# Reading a Nanobody Interface, One Substitution at a Time

How does a small antibody domain hold on to a surface that is greasy in one place, polar in the next and charged a little further along? That is the problem posed by this target, a DUF2945 domain-containing protein from Nocardia. The binder is a nanobody, which reaches out with three loops, CDR1, CDR2 and CDR3. No molecule here has been made or tested: the structures are computed, and so is every effect on binding.

Target sequence: MFDKLAVGDSVAWWADSHGRGVEAHDPKAVLRSGRVVSVHHHPTEPNRVVACLVECRAPAAGVYIATIRPDQGHQPTVLTRADDH

Starting nanobody: DVQLVESGGGVVQPGGSLRLSCVASGYTSDIIAMGWYRQAPGKEREKVAHILRRDNINYADSAKGRFTISRDESKNTVYLQMNSLRPEDTAAYYCRAVEFEYGTSYWGQGTLVTVSS

Predicted structure:
């Protein structure tokens, strides 16, 4: 899934209170969502994404940036592609 | 404001089936997830199932194999098909929807399911 992410995509993933990726059925899982603002690839494997920065919003806190990574267990789902906006 | 209206609850014998529906209405940002929770008297509310968009589905262990969640995204409607119902499934069932912009959760008023033994 990470390899299909593009800047401008809206994505969601499940994380615990420390921001680590967890399964959706985990009692500690919180649904996080936002819009991809950058995609970072492996330096020698151009199709392998190693991190994405996601712009998120919180009701009281306003805008913040989350980093999602395969090695942190994040499993993002694309909600809407950038070309659908 | 987003409003959620549940329907389909009722009284059923053990082993029976019910189909719950929940319709989201009102003006809102995109609804990215919908799901079902339940609360029996004197117990904490617990997740039963949820669906992200139309095909990212998760069930609580107690629901696996007996309940099926589905969503008609074009109508912002979520369904819960409940089969092989047991007395321990007796609870108020609540619909939840999560909107994209702020991650705000909206809850329905609940629909009562009673499985009498």
């Amino acid at each position: 899934m990470f390899d299909k992410l593009a800047v401008g995509d809206s994505v969601a993933w499940w994380a615990d209170s420390h921001g680590r990726g967890v399964e959706a059925h985990d009692p500690k899982a919180v649904l996080r969502s936002g819009r991809v603002v950058s995609v970072h690839h492996h330096p020698t494997e151009p199709n392998r994404v190693v991190a994405c920065l996601v712009e998120c919003r919180a009701p009281a806190a306003g805008v913040y940036i989350a980093t999602i990574r395969p090695d942190q267990g994040h499993q993002p789902t694309v909600l809407t592609r950038a070309d659908d906006h | 404001d987003v409003q959620l209206v549940e329907s389909g609850g009722g009284v059923v014998q053990p082993g029976g089936s019910l189909r719950l529906s929940c319709v989201a209405s009102g003006y809102t940002s995109d609804i990215i997830a919908m799901g079902w929770y339940r609360q029996a008297p004197g117990k904490e509310r617990e997740k039963v199932a949820h669906i992200l968009r139309r095909d990212n589905i998760n069930y609580a262990d107690s629901a696996k194999g007996r309940f099926t969640i589905s969503r008609d995204e074009s109508k912002n409607t979520v369904y819960l098909q409940m089969n092989s119902l047991r007395p321990e499934d007796t609870a108020a069932y609540y619909c939840r929807a999560v909107e994209f912009e702020y991650g705000t959760s909206y809850w329905g008023q609940g629909t009562l399911v009673t499985v009498s033994s």

Residues are numbered sequentially along each chain, not by an antibody scheme. The target site is mostly strands. Trp14, Leu31 and Leu79 offer greasy surface, Ser10, Ser33 and Thr77 are small and polar, and Arg35 and Arg57 carry positive charge beside Glu55. Pro59 and Ala24 sit in loops. Which side chains suit such a mixture?

The model cannot place the starting nanobody on the target with confidence, so its contacts can't be read yet. Each mutant below is compared with the current lead, the best design so far.

## Aspartate 30 to leucine, histidine 50 to tryptophan, phenylalanine 100 to proline

I'd welcome your opinion on whether changing aspartate 30 to leucine, histidine 50 to tryptophan and phenylalanine 100 to proline pushes the predicted affinity up or down. Down, and the current lead stays. The substitutions fall in CDR1, CDR2 and CDR3 in turn. Neither design has a reliable pose, so no contact explains the drop. Proline does remove an aromatic ring and stiffen the backbone, which may hurt, but the three changes can't be separated.

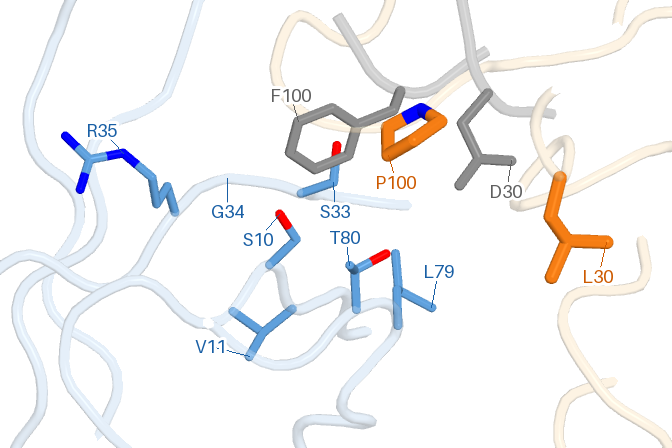
Aspartate 30 to leucine and phenylalanine 100 to proline, with old side chains in gray, new ones in orange and target residues, including Ser10, Ser33 and Leu79, in blue. Throughout, dashed lines are the polar contacts of just the one model drawn; some don't hold up in repeat predictions, and the text doesn't count them.

## Arginine 53 to tyrosine, tyrosine 59 to histidine, glutamate 101 to valine

Does swapping arginine 53 for tyrosine, tyrosine 59 for histidine and glutamate 101 for valine improve predicted binding to the target? No, it makes it worse, and none of the three is kept. The first two positions are in CDR2, the third in CDR3. The pose remains uncertain before and after. One possibility is that valine's loss of negative charge matters near a site containing arginines, but nothing here isolates it.

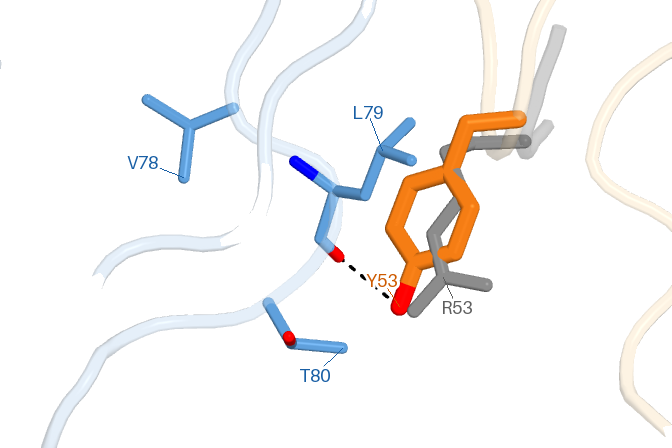
Arginine 53 to tyrosine, with target residues Val78, Leu79 and Thr80.

## Isoleucine 32 to tryptophan, leucine 52 to histidine, asparagine 56 to phenylalanine

Do isoleucine 32 to tryptophan, leucine 52 to histidine and asparagine 56 to phenylalanine together sacrifice predicted binding strength? Yes, some is sacrificed, and the current lead is unchanged. Position 32 is in CDR1, and the other two are in CDR2. Two substitutions add aromatic bulk, while histidine makes position 52 more polar. Any of these could be a poor fit, but without a dependable pose the contacts don't say which.

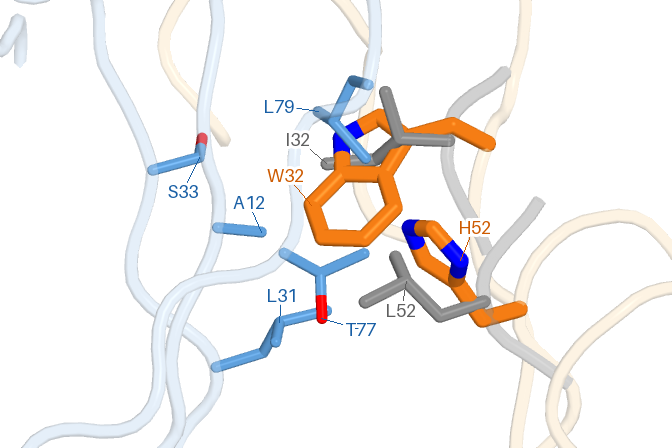
Leucine 52 to histidine and isoleucine 32 to tryptophan, with target residues Ala12, Leu31, Ser33, Thr77 and Leu79.

## Leucine 52 to aspartate

Would leucine 52 to aspartate, a single substitution in CDR2, be a step backward for this binder? Yes, predicted binding worsens, and leucine stays. This time one change carries the whole effect. The pose is still too uncertain to show what leucine touches, but trading a greasy side chain for a charged one is probably costly if position 52 faces the oily part of the site.

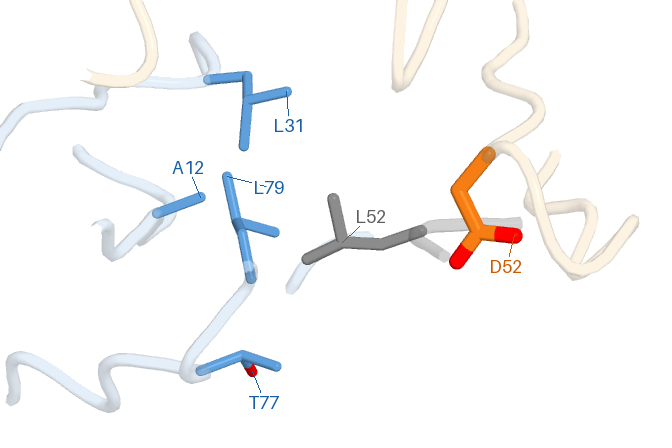
Leucine 52 to aspartate, with target residues Ala12, Leu31, Thr77 and Leu79.

## Asparagine 58 to aspartate, phenylalanine 100 to isoleucine, tyrosine 102 to threonine

Rank the mutant carrying asparagine 58 to aspartate, phenylalanine 100 to isoleucine and tyrosine 102 to threonine against the current lead: which is predicted to bind more strongly? The current lead does, so it stands. Position 58 is in CDR2, the others in CDR3. Two aromatic rings disappear at once, which may cost greasy surface. Still, no trustworthy contacts are available, and the blame can't be divided.

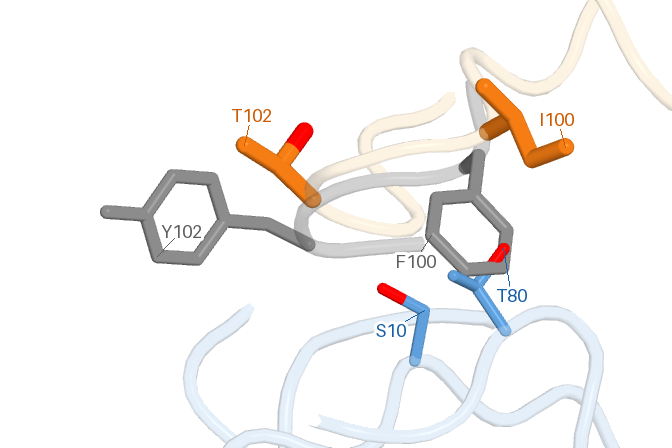
Phenylalanine 100 to isoleucine and tyrosine 102 to threonine, with the old binder laid onto the new pose, near target residues Ser10 and Thr80.

## Tyrosine 102 to isoleucine

Does tyrosine 102 to isoleucine, in CDR3, bring about stronger predicted binding than that of the current lead? Yes, stronger binding results, and isoleucine is carried forward. Tyrosine's old contacts can't be read with confidence, but isoleucine now nestles against the target's Pro59. A likely reason is that a compact, wholly greasy side chain suits proline's nonpolar surface.

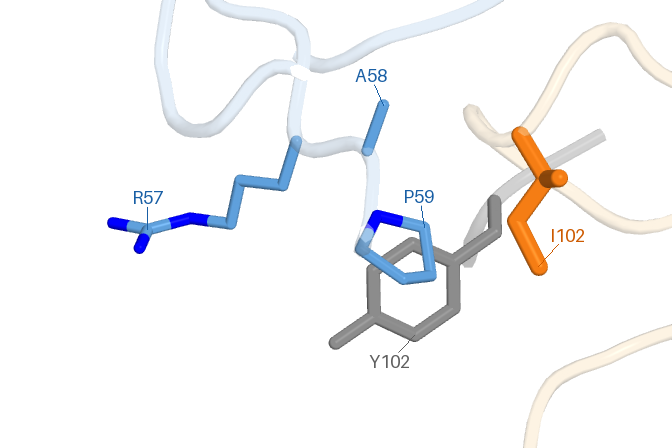
Tyrosine 102 to isoleucine, with target residues Arg57, Ala58 and Pro59.

## Alanine 33 to phenylalanine

Which way would you say alanine 33 to phenylalanine, in CDR1, pushes the predicted affinity of the binder? Up, and by a large margin, so phenylalanine joins the lead. Alanine only grazes Leu31 of the target, whereas phenylalanine lies against both Trp14 and Leu31. The gain comes despite losses nearby: the binder's Lys47 gives up a hydrogen bond to the backbone of Ala24, and its His50 leaves Trp14 and Ala24. The larger aromatic surface probably more than compensates.

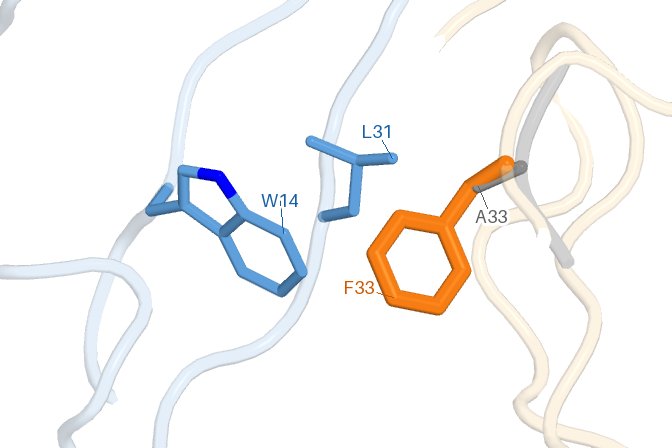
Alanine 33 to phenylalanine, with target residues Trp14 and Leu31.

## Asparagine 58 to histidine, valine 98 to phenylalanine, phenylalanine 100 to serine

Do asparagine 58 to histidine, valine 98 to phenylalanine and phenylalanine 100 to serine improve predicted binding? No, they make it much worse, and all three are dropped. In the lead, asparagine 58 in CDR2 has no lasting contact. In CDR3, valine 98 rests on Leu31, and phenylalanine 100 covers Ser10, Ser33, Gly34, Arg35 and Leu79. The mutant's pose is no longer reliable. Serine is probably too small and polar to replace that ring, though the other changes may contribute.

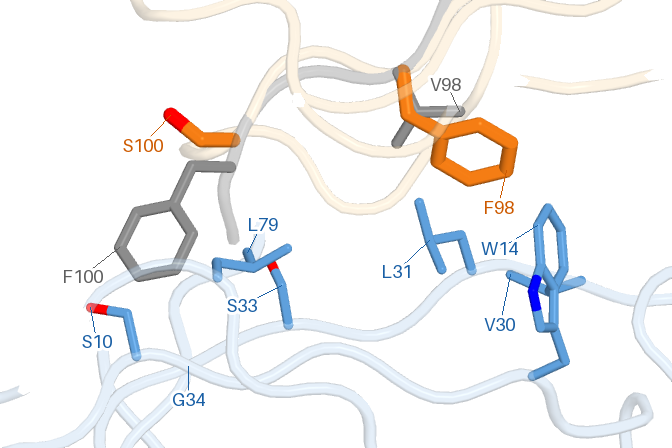
Phenylalanine 100 to serine and valine 98 to phenylalanine, with target residues including Ser10, Trp14, Leu31, Ser33 and Leu79.

## Serine 29 to alanine, arginine 53 to glycine, valine 98 to isoleucine

Do serine 29 to alanine, arginine 53 to glycine and valine 98 to isoleucine sacrifice predicted binding strength? No, strength improves greatly, and all three are carried forward. Yet arginine 53, in CDR2, had packed on Leu79 and hydrogen-bonded to Thr80; glycine hardly meets Leu79. Position 29, in CDR1, has no steady contact either way, and residue 98, in CDR3, stays on Leu31. Elsewhere in CDR2, Leu52 now reaches Leu31, and Asn56 packs on and hydrogen-bonds to Thr77. Those new contacts may outweigh the lost ones, but no single substitution earns the credit.

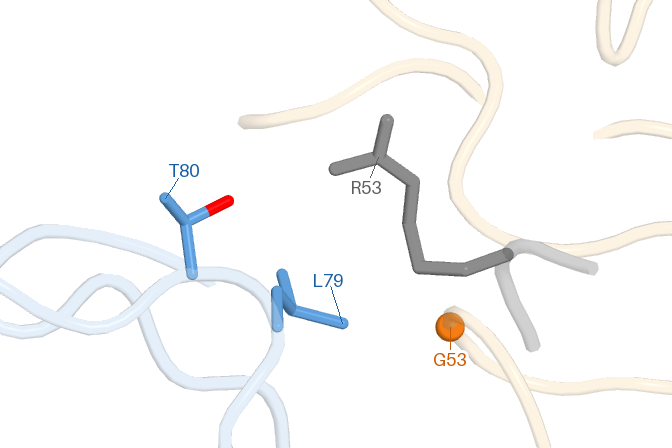
Arginine 53 to glycine, with target residues Leu79 and Thr80.

## Glutamate 101 to isoleucine

Would glutamate 101 to isoleucine, in CDR3, be a step backward for this binder? Yes, predicted binding worsens sharply, and glutamate stays. Its side chain hydrogen-bonds to the backbone of Arg57 and packs on Gly34, Cys56 and Arg57, while its own backbone bonds to Ser33. Isoleucine keeps the Ser33 bond and the packing on Arg57 but loses the rest. Leu52 gains Ala12, while Ile102 leaves Pro59. The likely problem is that isoleucine has neither the charge nor the polar group that glutamate offers beside Arg57.

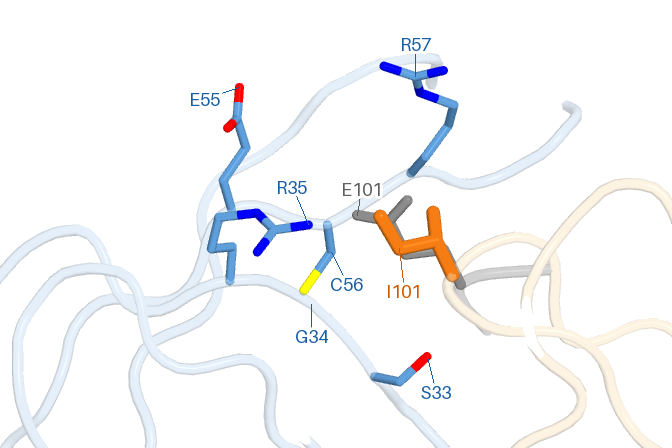
Glutamate 101 to isoleucine, with target residues including Ser33, Gly34, Cys56 and Arg57.

## Threonine 28 to isoleucine

Rank threonine 28 to isoleucine, in CDR1, against the current lead: which is predicted to bind the target more strongly? The current lead does, and threonine is retained. Neither side chain has a steady contact with the target, so the cause isn't local. Elsewhere, Lys47 regains its bond to the backbone of Ala24, Leu52 meets Ala12 and Ile102 meets Arg57, but Glu101 loses Gly34 and its bond to the backbone of Arg57. That last loss may matter most; how residue 28 would cause it is unclear.

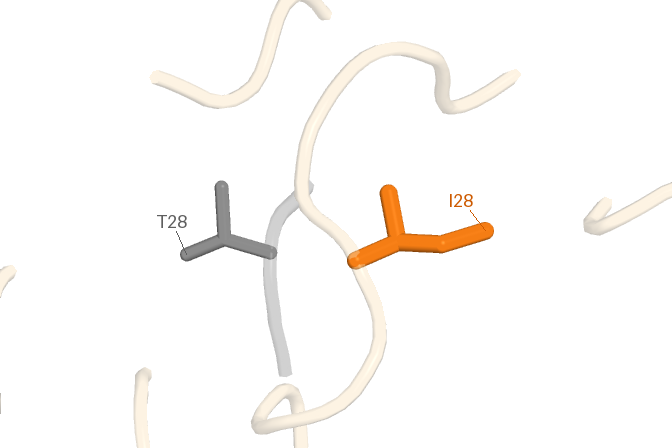
Threonine 28 to isoleucine, with the old binder laid onto the new pose and no target residue close enough to be drawn.

## Aspartate 30 to serine

Does aspartate 30 to serine, also in CDR1, bring about stronger predicted binding than that of the current lead? No; binding roughly matches it, and aspartate remains. Neither residue keeps a steady contact with the target. The lost negative charge is probably too far from the site to count for much.

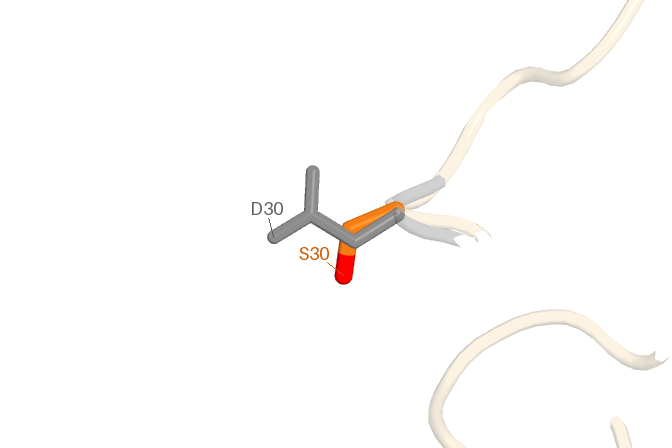
Aspartate 30 to serine, with no target residue close enough to be drawn.

## Glycine 53 to alanine

Up or down: where would you expect glycine 53 to alanine, in CDR2, to push the predicted affinity? Neither direction, it seems, and the lead keeps glycine. Glycine just skims Leu79, while alanine packs on it. The added methyl group is small and greasy, so it suits leucine, but it probably adds too little surface to shift the balance.

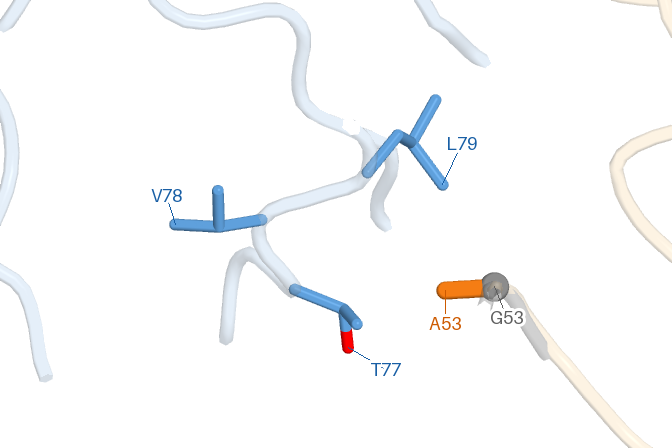
Glycine 53 to alanine, with target residues Thr77, Val78 and Leu79.

## Glycine 103 to alanine

Does glycine 103 to alanine, in CDR3, improve predicted binding to the target? No, it's roughly neutral, and glycine stays in the lead. Glycine lightly meets Leu31; alanine makes similarly light contact with Val30, Leu31 and Arg32. One extra methyl group at the fringe of the interface likely offers little to gain or lose.

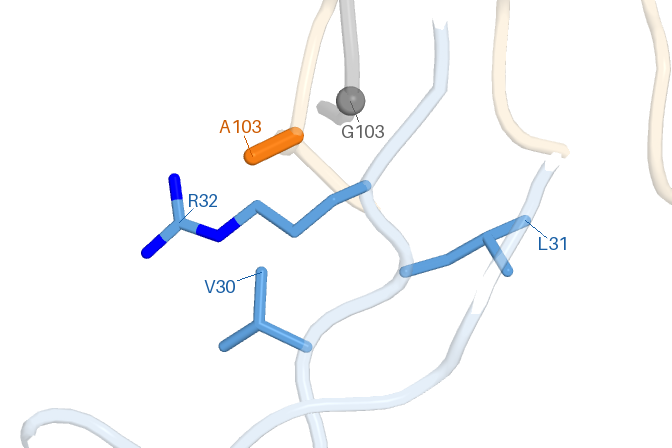
Glycine 103 to alanine, with target residues Val30, Leu31 and Arg32.

## Phenylalanine 100 to methionine

Does phenylalanine 100 to methionine, in CDR3, sacrifice predicted binding strength? Yes, a great deal is sacrificed, and phenylalanine is kept. Methionine is greasy too, and it still packs on Ser33, Gly34 and Leu79, but it loses Ser10. Neighbors slip as well: Phe33 leaves Leu31, Glu101 leaves Gly34, and Ile102 leaves Pro59. A flexible chain probably can't stand in for a flat, rigid ring here.

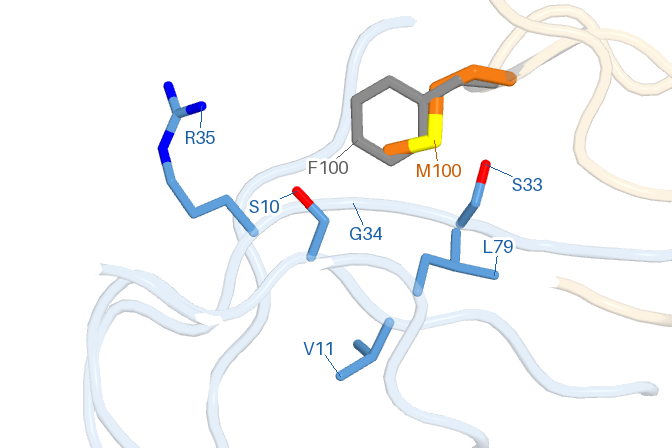
Phenylalanine 100 to methionine, with target residues including Ser10, Ser33, Gly34 and Leu79.

## Glutamate 101 to leucine

Would glutamate 101 to leucine be a step backward? Yes, predicted binding worsens greatly, and the lead holds on to glutamate. Only the hydrogen bond from residue 101's backbone to Ser33 survives. The side chain's bond to the backbone of Arg57 vanishes, along with the packing on Gly34, Cys56 and Arg57. As with isoleucine, a greasy side chain probably can't supply the polar contact this spot rewards.

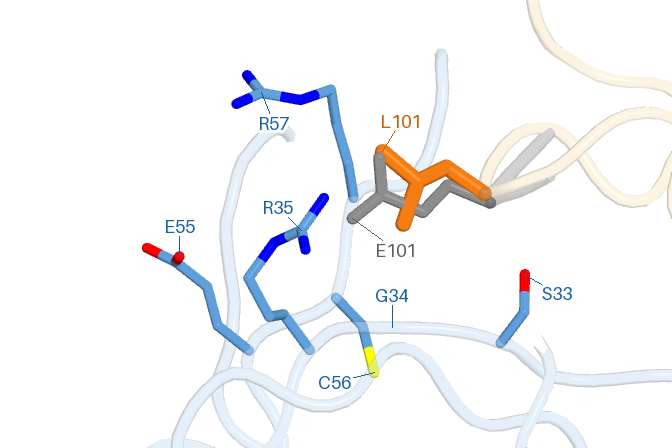
Glutamate 101 to leucine, with target residues including Ser33, Gly34, Cys56 and Arg57.

## Phenylalanine 33 to tyrosine, leucine 52 to isoleucine, glutamate 101 to aspartate

Rank the mutant with phenylalanine 33 to tyrosine, leucine 52 to isoleucine and glutamate 101 to aspartate against the current lead: which is predicted to bind more strongly? The current lead, by a wide margin, so it stands. In CDR1, tyrosine keeps Trp14 and Leu31. In CDR2, isoleucine trades Leu31 and Thr77 for Trp14. In CDR3, aspartate keeps both hydrogen bonds and Arg57 but loses Gly34 and Cys56. Its shorter side chain may be part of the problem, though the shares can't be separated.

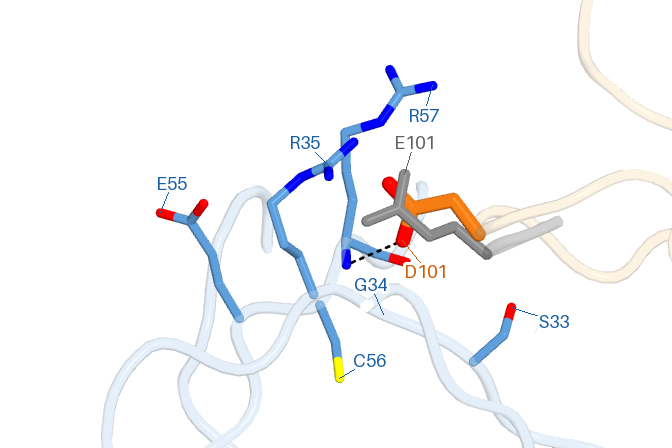
Glutamate 101 to aspartate, with target residues including Ser33, Gly34, Cys56 and Arg57.

## Isoleucine 32 to tyrosine, glutamate 101 to serine, isoleucine 102 to methionine

Do isoleucine 32 to tyrosine, glutamate 101 to serine and isoleucine 102 to methionine bring about stronger predicted binding than that of the current lead? No, binding weakens badly, and the lead is unchanged. Tyrosine 32, in CDR1, actually gains: it keeps Leu31 and Leu79, adds Ala12 and Ser33, and hydrogen-bonds to Ser33. In CDR3, though, serine loses both of glutamate's hydrogen bonds and hardly meets Arg57, and methionine makes only faint contact around Pro59. Leu52 gains Ala12, while Ile98 leaves Leu31. Short, uncharged serine is a plausible culprit, not a proven one.

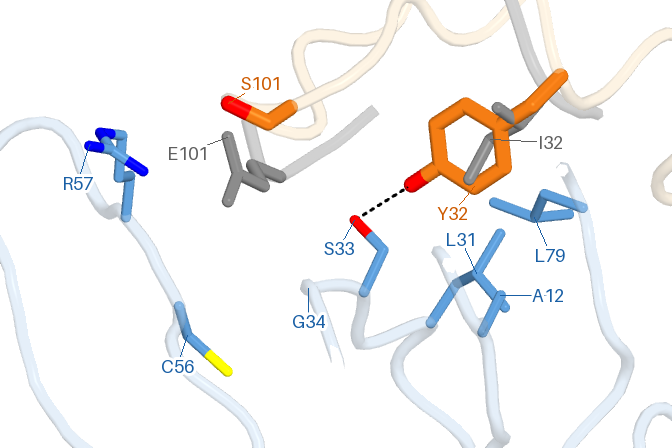
Isoleucine 32 to tyrosine and glutamate 101 to serine, with target residues including Ala12, Leu31, Ser33 and Arg57.

## Isoleucine 32 to valine, asparagine 56 to lysine, isoleucine 102 to leucine

What is your view: do isoleucine 32 to valine, asparagine 56 to lysine and isoleucine 102 to leucine push the predicted affinity up or down? Down, and the lead keeps its own residues. Valine, in CDR1, holds Leu79 but loses Leu31, as does neighboring Phe33. Lysine, in CDR2, still packs on Thr77 without the hydrogen bond. Leucine, in CDR3, keeps Pro59. Valine's smaller greasy surface may contribute, but so may the lost bond.

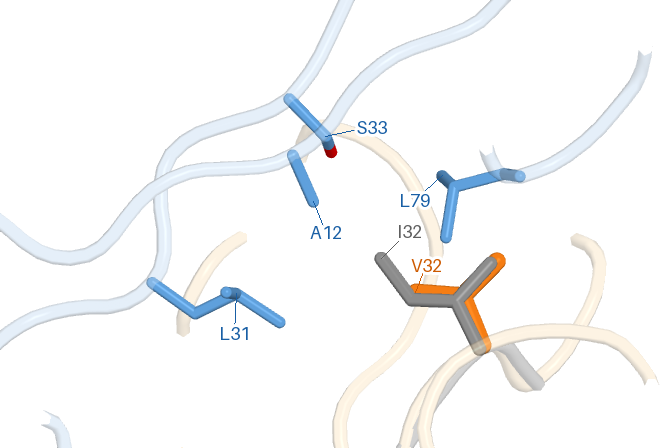
Isoleucine 32 to valine, with target residues Ala12, Leu31, Ser33 and Leu79.

## The design that remains

The overall best design is the lead that gained isoleucine 102, then phenylalanine 33, then alanine 29, glycine 53 and isoleucine 98 together. It is predicted to bind far more strongly than the starting nanobody, and its modelled interface is confident.

Final nanobody: DVQLVESGGGVVQPGGSLRLSCVASGYTADIIFMGWYRQAPGKEREKVAHILGRDNINYADSAKGRFTISRDESKNTVYLQMNSLRPEDTAAYYCRAIEFEIGTSYWGQGTLVTVSS

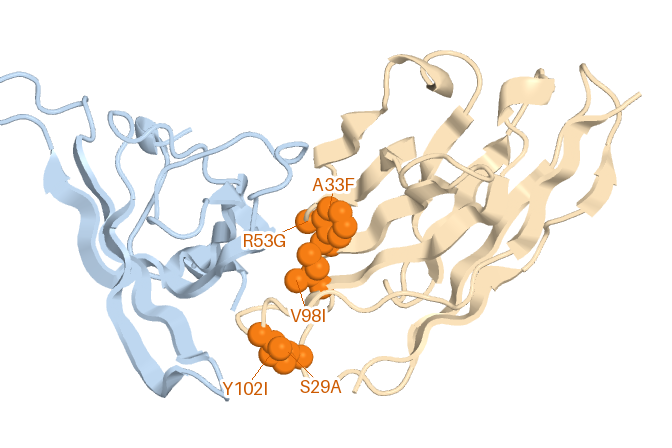
The whole final complex, with the target in pale blue, the binder in pale orange and the side chains that differ from the start as orange spheres.

## What this target wants from a binder

The predictions favor a greasy core with a few well-placed polar contacts. At position 33, a large aromatic side chain suits Trp14 and Leu31: phenylalanine clearly beats alanine, while tyrosine remains unresolved. Position 100 favors phenylalanine. Methionine alone costs much, and proline, isoleucine and serine appear only in weaker combinations.

Position 101 favors glutamate, whose side chain serves Arg57 while its backbone serves Ser33. Isoleucine and leucine each fail there in the predictions; valine, aspartate and serine also occur in losing mutants, but with other changes. At 102, isoleucine against Pro59 improves on tyrosine, while its closer relatives are untested alone.

Greasy residues also look suitable at 32, 52 and 98, around Leu31. Only aspartate at 52 is a clean warning, and it comes from the early, uncertain pose. Asparagine 56 offers Thr77 a hydrogen bond, though its value isn't isolated.

Positions 30, 53 and 103 tolerate the small changes tried singly. Threonine 28 is a caution: a residue without direct contact can still matter. Above all, the predictions advise against putting a greasy side chain in place of glutamate 101, or giving up the ring at 100.